# Side-chain changes in a nanobody designed against FliJ

Target, the flagellar protein FliJ from Roseobacteraceae: MSRAQSDLGQLTRLLQDRAFEQNRRDRDEERRLLDELARIDALRQAAFSETESLADRRLIGADTLWQGWLSRRRGELNRDLARCRVQQEHSLARARLALAQAEATKRLHEQEAAILQHKRLHQEEIRLDALWRLALKDPEV

Starting nanobody (VHH): QVQLVETGGGLVQPGGSLRLSCTASGFSISLMLLTWYRQAPGKQRELVAVIIAEGPPTNYTDSVRGRFTISRDNTKNMVYLQMNSLKPEDTAVYYCNVGAYNSWGQGTQVTVSS

The two are predicted to dock like this:
Amino acid sequence: MSRAQSDLGQLTRLLQDRAFEQNRRDRDEERRLLDELARIDALRQAAFSETESLADRRLIGADTLWQGWLSRRRGELNRDLARCRVQQEHSLARARLALAQAEATKRLHEQEAAILQHKRLHQEEIRLDALWRLALKDPEV
Amino acid sequence: QVQLVETGGGLVQPGGSLRLSCTASGFSISLMLLTWYRQAPGKQRELVAVIIAEGPPTNYTDSVRGRFTISRDNTKNMVYLQMNSLKPEDTAVYYCNVGAYNSWGQGTQVTVSS
């Protein structure tokens, strides 16, 4: 196997690893955003359940503003989630391409190794044949 | 376990300053409405300050407006009350609270006297 093909195999493996790591980070970000959205929904549900138990009437205005802030934050997170999902599709496509390139490089390496092995076996056959011919030419008569 | 711990109280002369801290554990204060209350001896607990989300808007009861500042640090999971120009009528036990849950700390005593 040539040094250039061995180096290419190592490079494609590194690029494959990097591409999958990027996709994993994008998936982790999606889960983080989904977790935060779920927390906002739980807080809004808990606030509805606690409305009649507010002991301090001065908090009613603050609670209203807080509910509005939660709603706006939810909108921001949904937009972030949409962008994250687009990025995730992009990083997945890059990872699939890197995998295909690594598989193609691996097949080229296996073909080269097979060719070299065949060439070595053929050279050994030539050498054996020459030795055999020497033994026949110089027989004990 | 959900827990709120107030610290930073003490004895101070009129005109002095104190900074109260409230450390939350067992839950995140991010996204939550946070308040400070106080209760003087023989009086009802009163709302002092409120902060919504991570910054403005804030609001204060009239008697502390311009003197007290509520703030939060979500990364440290802490709420603060900076109290300046303290007066004897500010003497009370101060409590932090999370408005979406009925959670109270033990409070921290602030005493303002000459």

The site was a largely helical surface of the target. In the starting design, binder S28 and S30 hydrogen-bonded to target R39, while L31, M32 and L33, also in CDR1, covered target L43, W66 and W69. In CDR2, binder V50, I52 and A53 lay along target A62, L65, W66 and W69, and framework L47 met target R58 and L59.

All structures and binding effects described here were computed, and none has been tested experimentally. Numbering is sequential along each chain, with no antibody scheme applied. Each mutant was built from and compared with the current lead, initially the starting design.

## S30→D

With S30→D in CDR1, the modelled interaction got stronger, and the mutant became the current lead. Serine had hydrogen-bonded to target R39, whereas aspartate formed a salt bridge with it. That charge pairing apparently outweighed the proximity of the like-charged target E36.

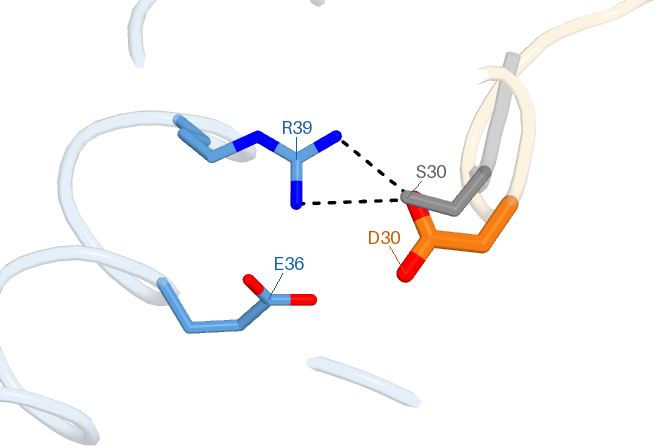
S30→D near target E36 and R39, with the old side chain in gray, the new one in orange and target residues in blue. Each close-up shows one of several predicted models, with close polar atoms joined by dashes; the text follows the consensus of the predictions, so the two can differ.

## S28→N + I52→K + A53→R

S28→N + I52→K + A53→R was strongly disfavored by the calculation, and no reliable binding pose emerged. Binder I52 and A53 had rested on the nonpolar patch around target L65, W66 and W69, while S28 only grazed target R39. Positive charges may suit that patch poorly, but the changes were not separated here.

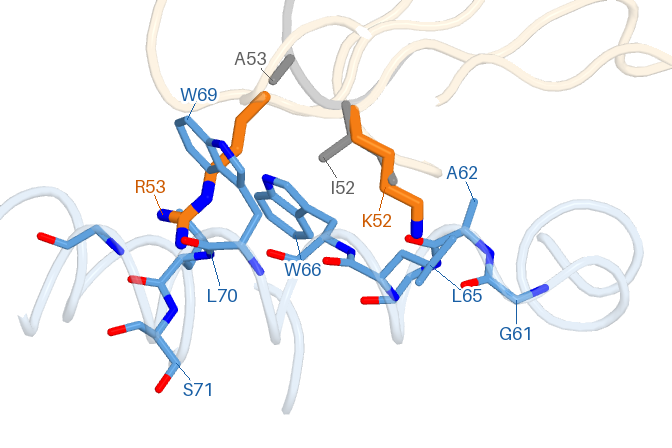
I52→K and A53→R, laid onto the earlier pose, near target A62, L65, W66 and W69.

## A53→P

A53→P in CDR2 gave a better predicted binder and was carried forward. Alanine had touched only target W69, and proline reached W66 as well. Its ring offers more nonpolar surface to the tryptophans and may also stiffen the loop.

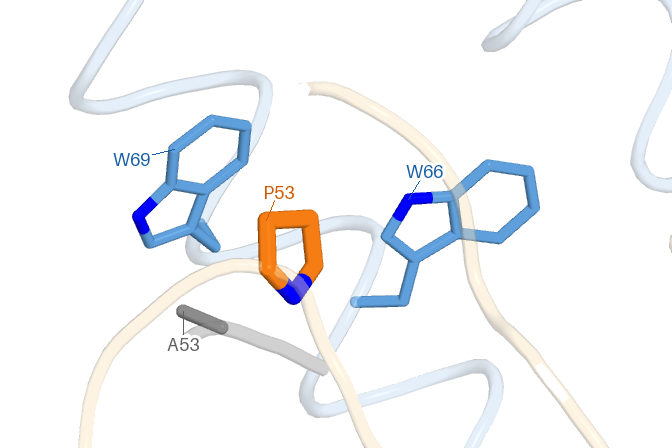
A53→P beside target W66 and W69.

## L33→F

The CDR1 mutant L33→F was inferior by the score. Leucine had fitted against target A62, D63 and W66, but phenylalanine kept only W66. A flat, rigid ring probably matched this space less well than a branched chain.

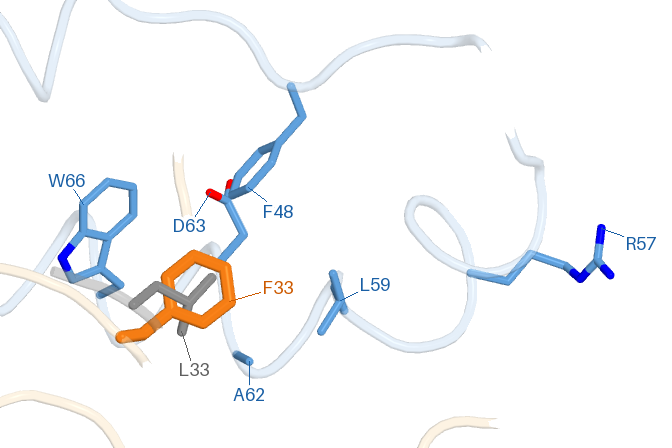
L33→F near target A62, D63 and W66.

## L31→I

L31→I left the score essentially level, and the current lead stood. Both isomers lay against target R39, I40, L43 and W69 and made a backbone hydrogen bond to W66, so this CDR1 position seemed to accept either branching pattern.

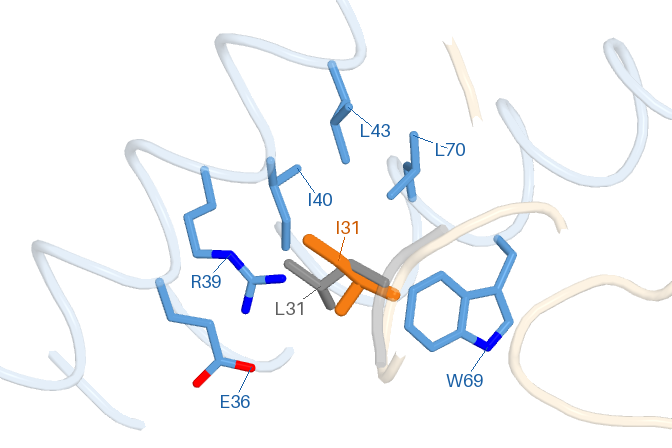
L31→I among target R39, I40, L43 and W69.

## L31→R + L33→Y + I52→A

L31→R + L33→Y + I52→A was a far poorer predicted binder that could not be placed with confidence. The mutant put a charge and a polar ring where the leucines had packed, and shortened the side chain covering target L65 and W66. Any of these could have contributed.

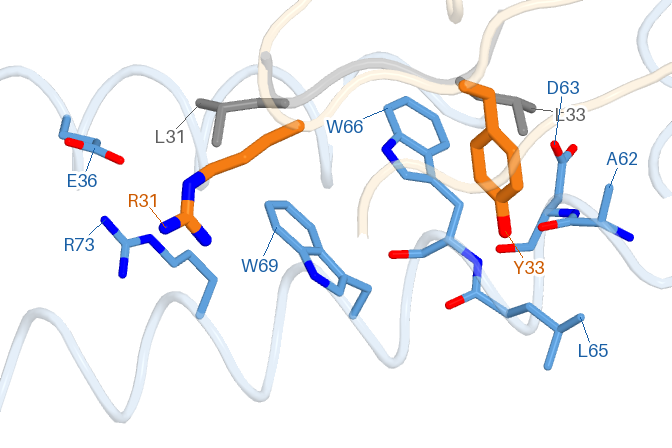
L31→R and L33→Y, laid onto the earlier pose, near target A62, D63, W66 and W69.

## L33→F + I52→D + E54→I

For L33→F + I52→D + E54→I, the modelled interaction got much weaker and the pose was uncertain. Besides repeating the unfavorable phenylalanine, the mutant replaced the nonpolar partner of target L65 and W66 with an acid and removed the glutamate that hydrogen-bonded to target W69. Their individual shares remained unresolved.

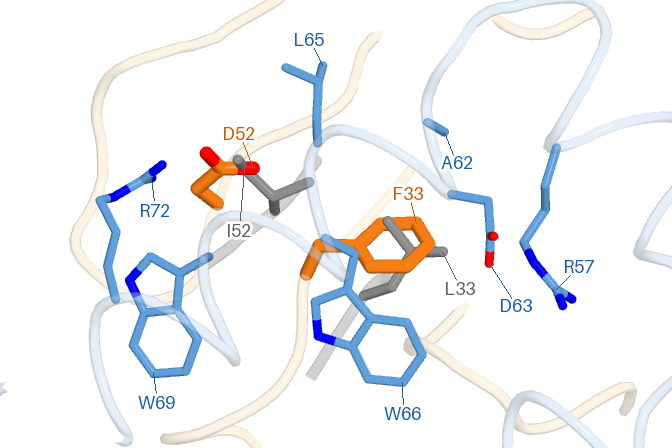
L33→F and I52→D near target A62, D63, L65 and W66.

## S28→N

On its own, S28→N made no appreciable difference to the calculation and was not kept. Serine and asparagine each only brushed target R39. This suggested that the earlier failure of S28→N + I52→K + A53→R owed more to its CDR2 changes.

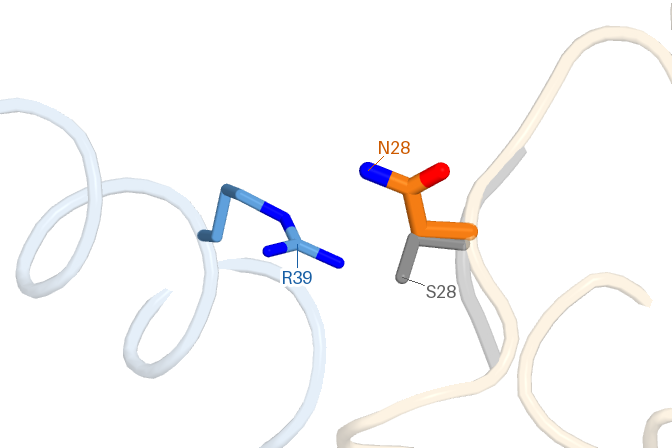
S28→N beside target R39.

## E54→Y

The calculation disfavored E54→Y in CDR2. Tyrosine still leaned on target W69 but lacked the hydrogen bond that glutamate had made. The added aromatic surface apparently did not make up for that polar contact.

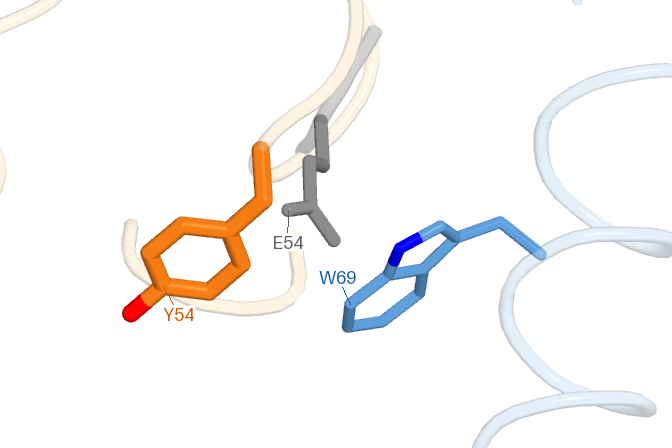
E54→Y beside target W69.

## A100→V

A100→V in CDR3 scored about the same as the current lead and was set aside. Alanine had made only glancing contact with target L43, A46 and W66, while valine settled against A46, A47 and W66. Target D56 also exchanged binder L47 for a hydrogen bond and packing with binder Y37. The added contacts brought no clear predicted gain.

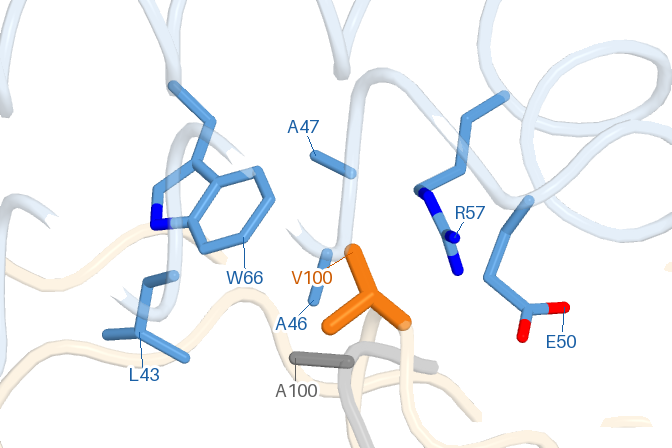
A100→V near target L43, A46, A47 and W66.

## I52→P

With I52→P, the modelled interaction got weaker. Isoleucine had covered target L65 and W66, whereas proline held no consistent contact, and binder P57 also came away from target L65. Position 52 seemed to need a side chain that projects farther from the loop.

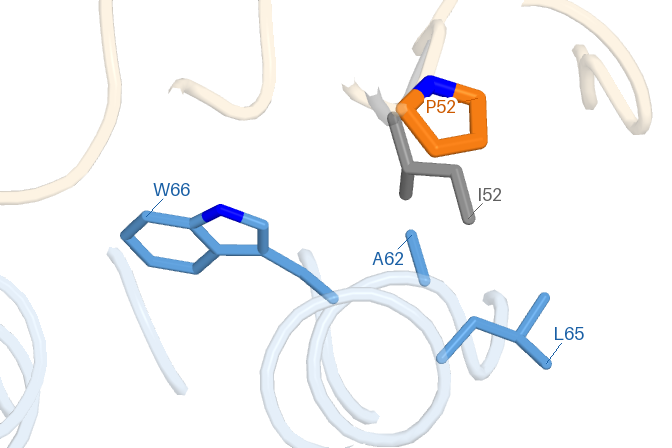
I52→P near target A62, L65 and W66.

## S28→I + L33→T + E54→T

S28→I + L33→T + E54→T was far inferior by the score and yielded no dependable pose. The short, polar threonines displaced a leucine packed on target A62, D63 and W66 and a glutamate bonded to target W69. Either loss was a plausible cause, although no change was isolated.

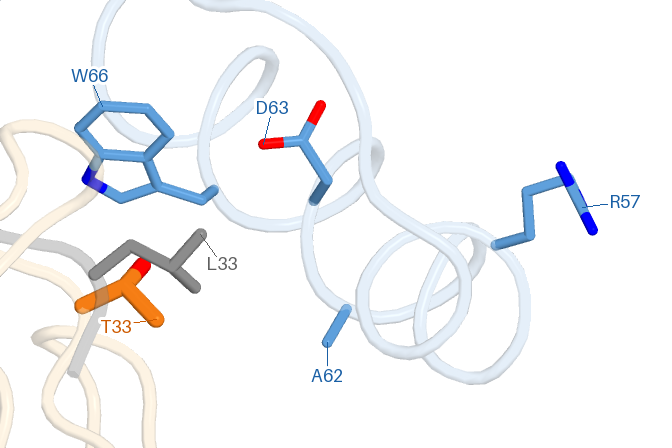
L33→T near target A62, D63 and W66.

## L31→I + G99→R + A100→V

L31→I + G99→R + A100→V was favored by the calculation and became the current lead. In CDR3, G99 had made no lasting contact. Arginine formed a salt bridge with target D63, hydrogen-bonded to the backbone of target A47 and lay across target L54 and W66, using both its charged tip and its long stem.

Binder V100 again met target A46, A47 and W66, and I31 kept the leucine's contacts except target I40. Framework Y60 gained packing and hydrogen bonding with target R58, while binder P57 left target L65. Because L31→I and A100→V had each been neutral, arginine was the likeliest source of the gain, but it was never tested alone.

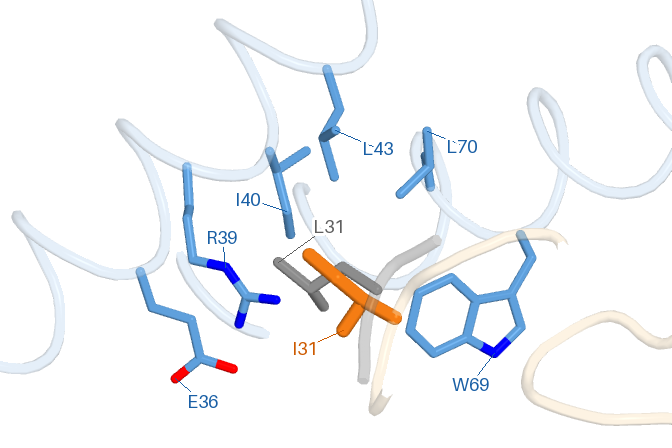
L31→I among target R39, I40, L43 and W69.

## I31→W + M32→I + T35→L

I31→W + M32→I + T35→L was a much poorer predicted binder. Tryptophan extended to target E36 and I40, isoleucine added target W66 to the existing L43 contact, and position 35 still scarcely reached target L59. Despite further gains, including a hydrogen bond from binder T61 to target R58, binder L33 lost target D63 and Y60 lost R58. Added bulk may have shifted the fit, but the contacts did not readily explain so large a drop.

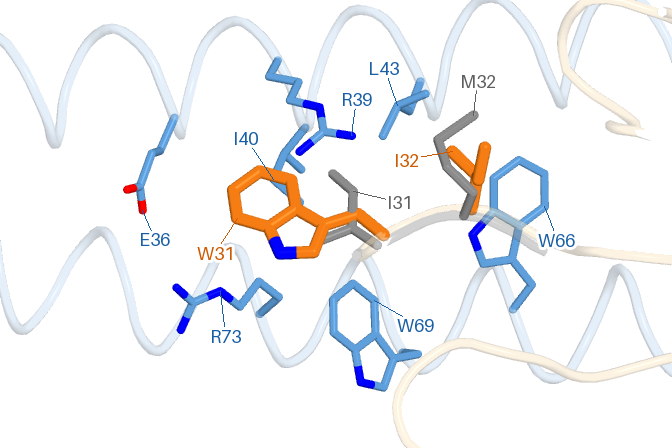
I31→W and M32→I near target E36, R39, I40, L43, W66 and W69.

## L33→V

L33→V made the modelled interaction far weaker. Valine retained target W66 but not A62 or D63. Binder L47 also lost target L59, I52 lost target W66, and Y60 lost a hydrogen bond to target R58, with new packing by binder N59 and V100 in return. Since the larger phenylalanine had also dropped A62 and D63, leucine's particular shape appeared to matter.

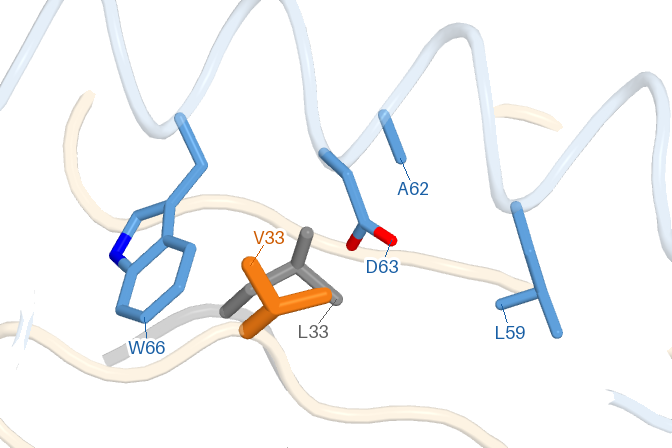
L33→V near target L59, A62, D63 and W66.

## M32→Y

M32→Y in CDR1 was neither favored nor disfavored and was not adopted. Tyrosine rested on target L43 as methionine had. Binder I31 picked up target I40 and R99 picked up target E50, while Y60 released target R58, suggesting that this framework contact was dispensable.

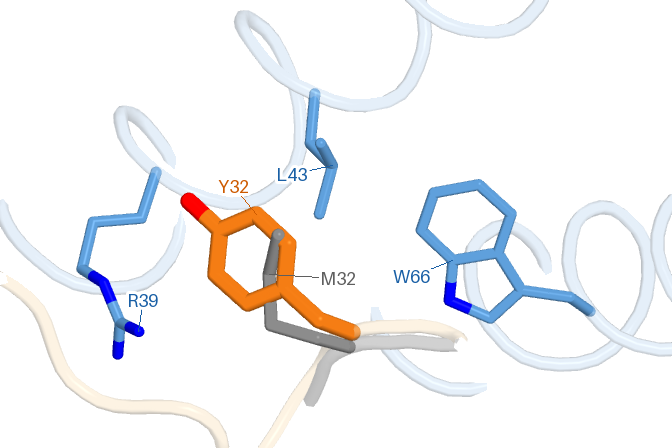
M32→Y near target R39, L43 and W66.

## L33→D + I52→K + R99→K

The calculation strongly disfavored L33→D + I52→K + R99→K and found no trustworthy pose. Charges replaced nonpolar partners of target W66, including an acid at the position next to target D63. Lysine at 99 kept the positive charge but lacked arginine's broad hydrogen-bonding head. These possible costs could not be separated.

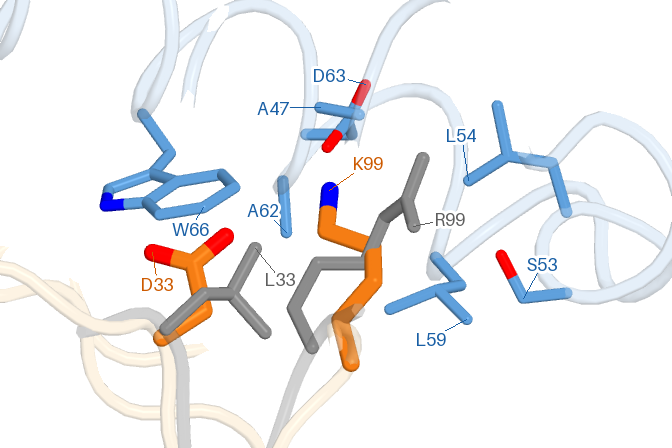
R99→K and L33→D, laid onto the earlier pose, near target A47, L54, D63 and W66.

## Final design and target preferences

The best design carried S30→D + L31→I + A53→P + G99→R + A100→V. It was a far better predicted binder than the starting nanobody, although confidence in its modelled interface was only moderate.

Final sequence: QVQLVETGGGLVQPGGSLRLSCTASGFSIDIMLLTWYRQAPGKQRELVAVIIPEGPPTNYTDSVRGRFTISRDNTKNMVYLQMNSLKPEDTAVYYCNVRVYNSWGQGTQVTVSS

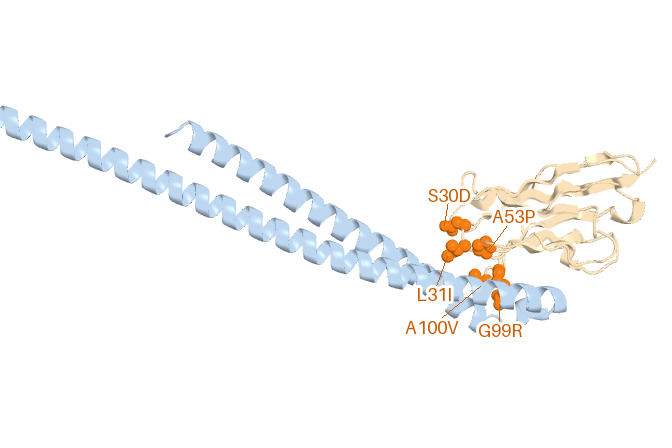
The final complex, with the target in pale blue, the binder in pale orange and side chains that differ from the start as orange spheres.

The predictions favored close nonpolar packing around target W66, W69 and L65: leucine at binder position 33, isoleucine at 52, proline at 53, and leucine or isoleucine at 31. Around this core they favored aspartate at 30 for target R39, glutamate at 54 for target W69 and, probably, arginine at 99 for target D63. Positions 28, 32 and 100 tolerated the single changes tried.

The predictions argued against valine or phenylalanine at 33, proline at 52 and tyrosine at 54. Every combination that put a charge at 31, 33, 52 or 53 also fared badly, as did the bulkier CDR1 combination. Matching shape and well-placed charges appeared to count for more than simply adding contacts.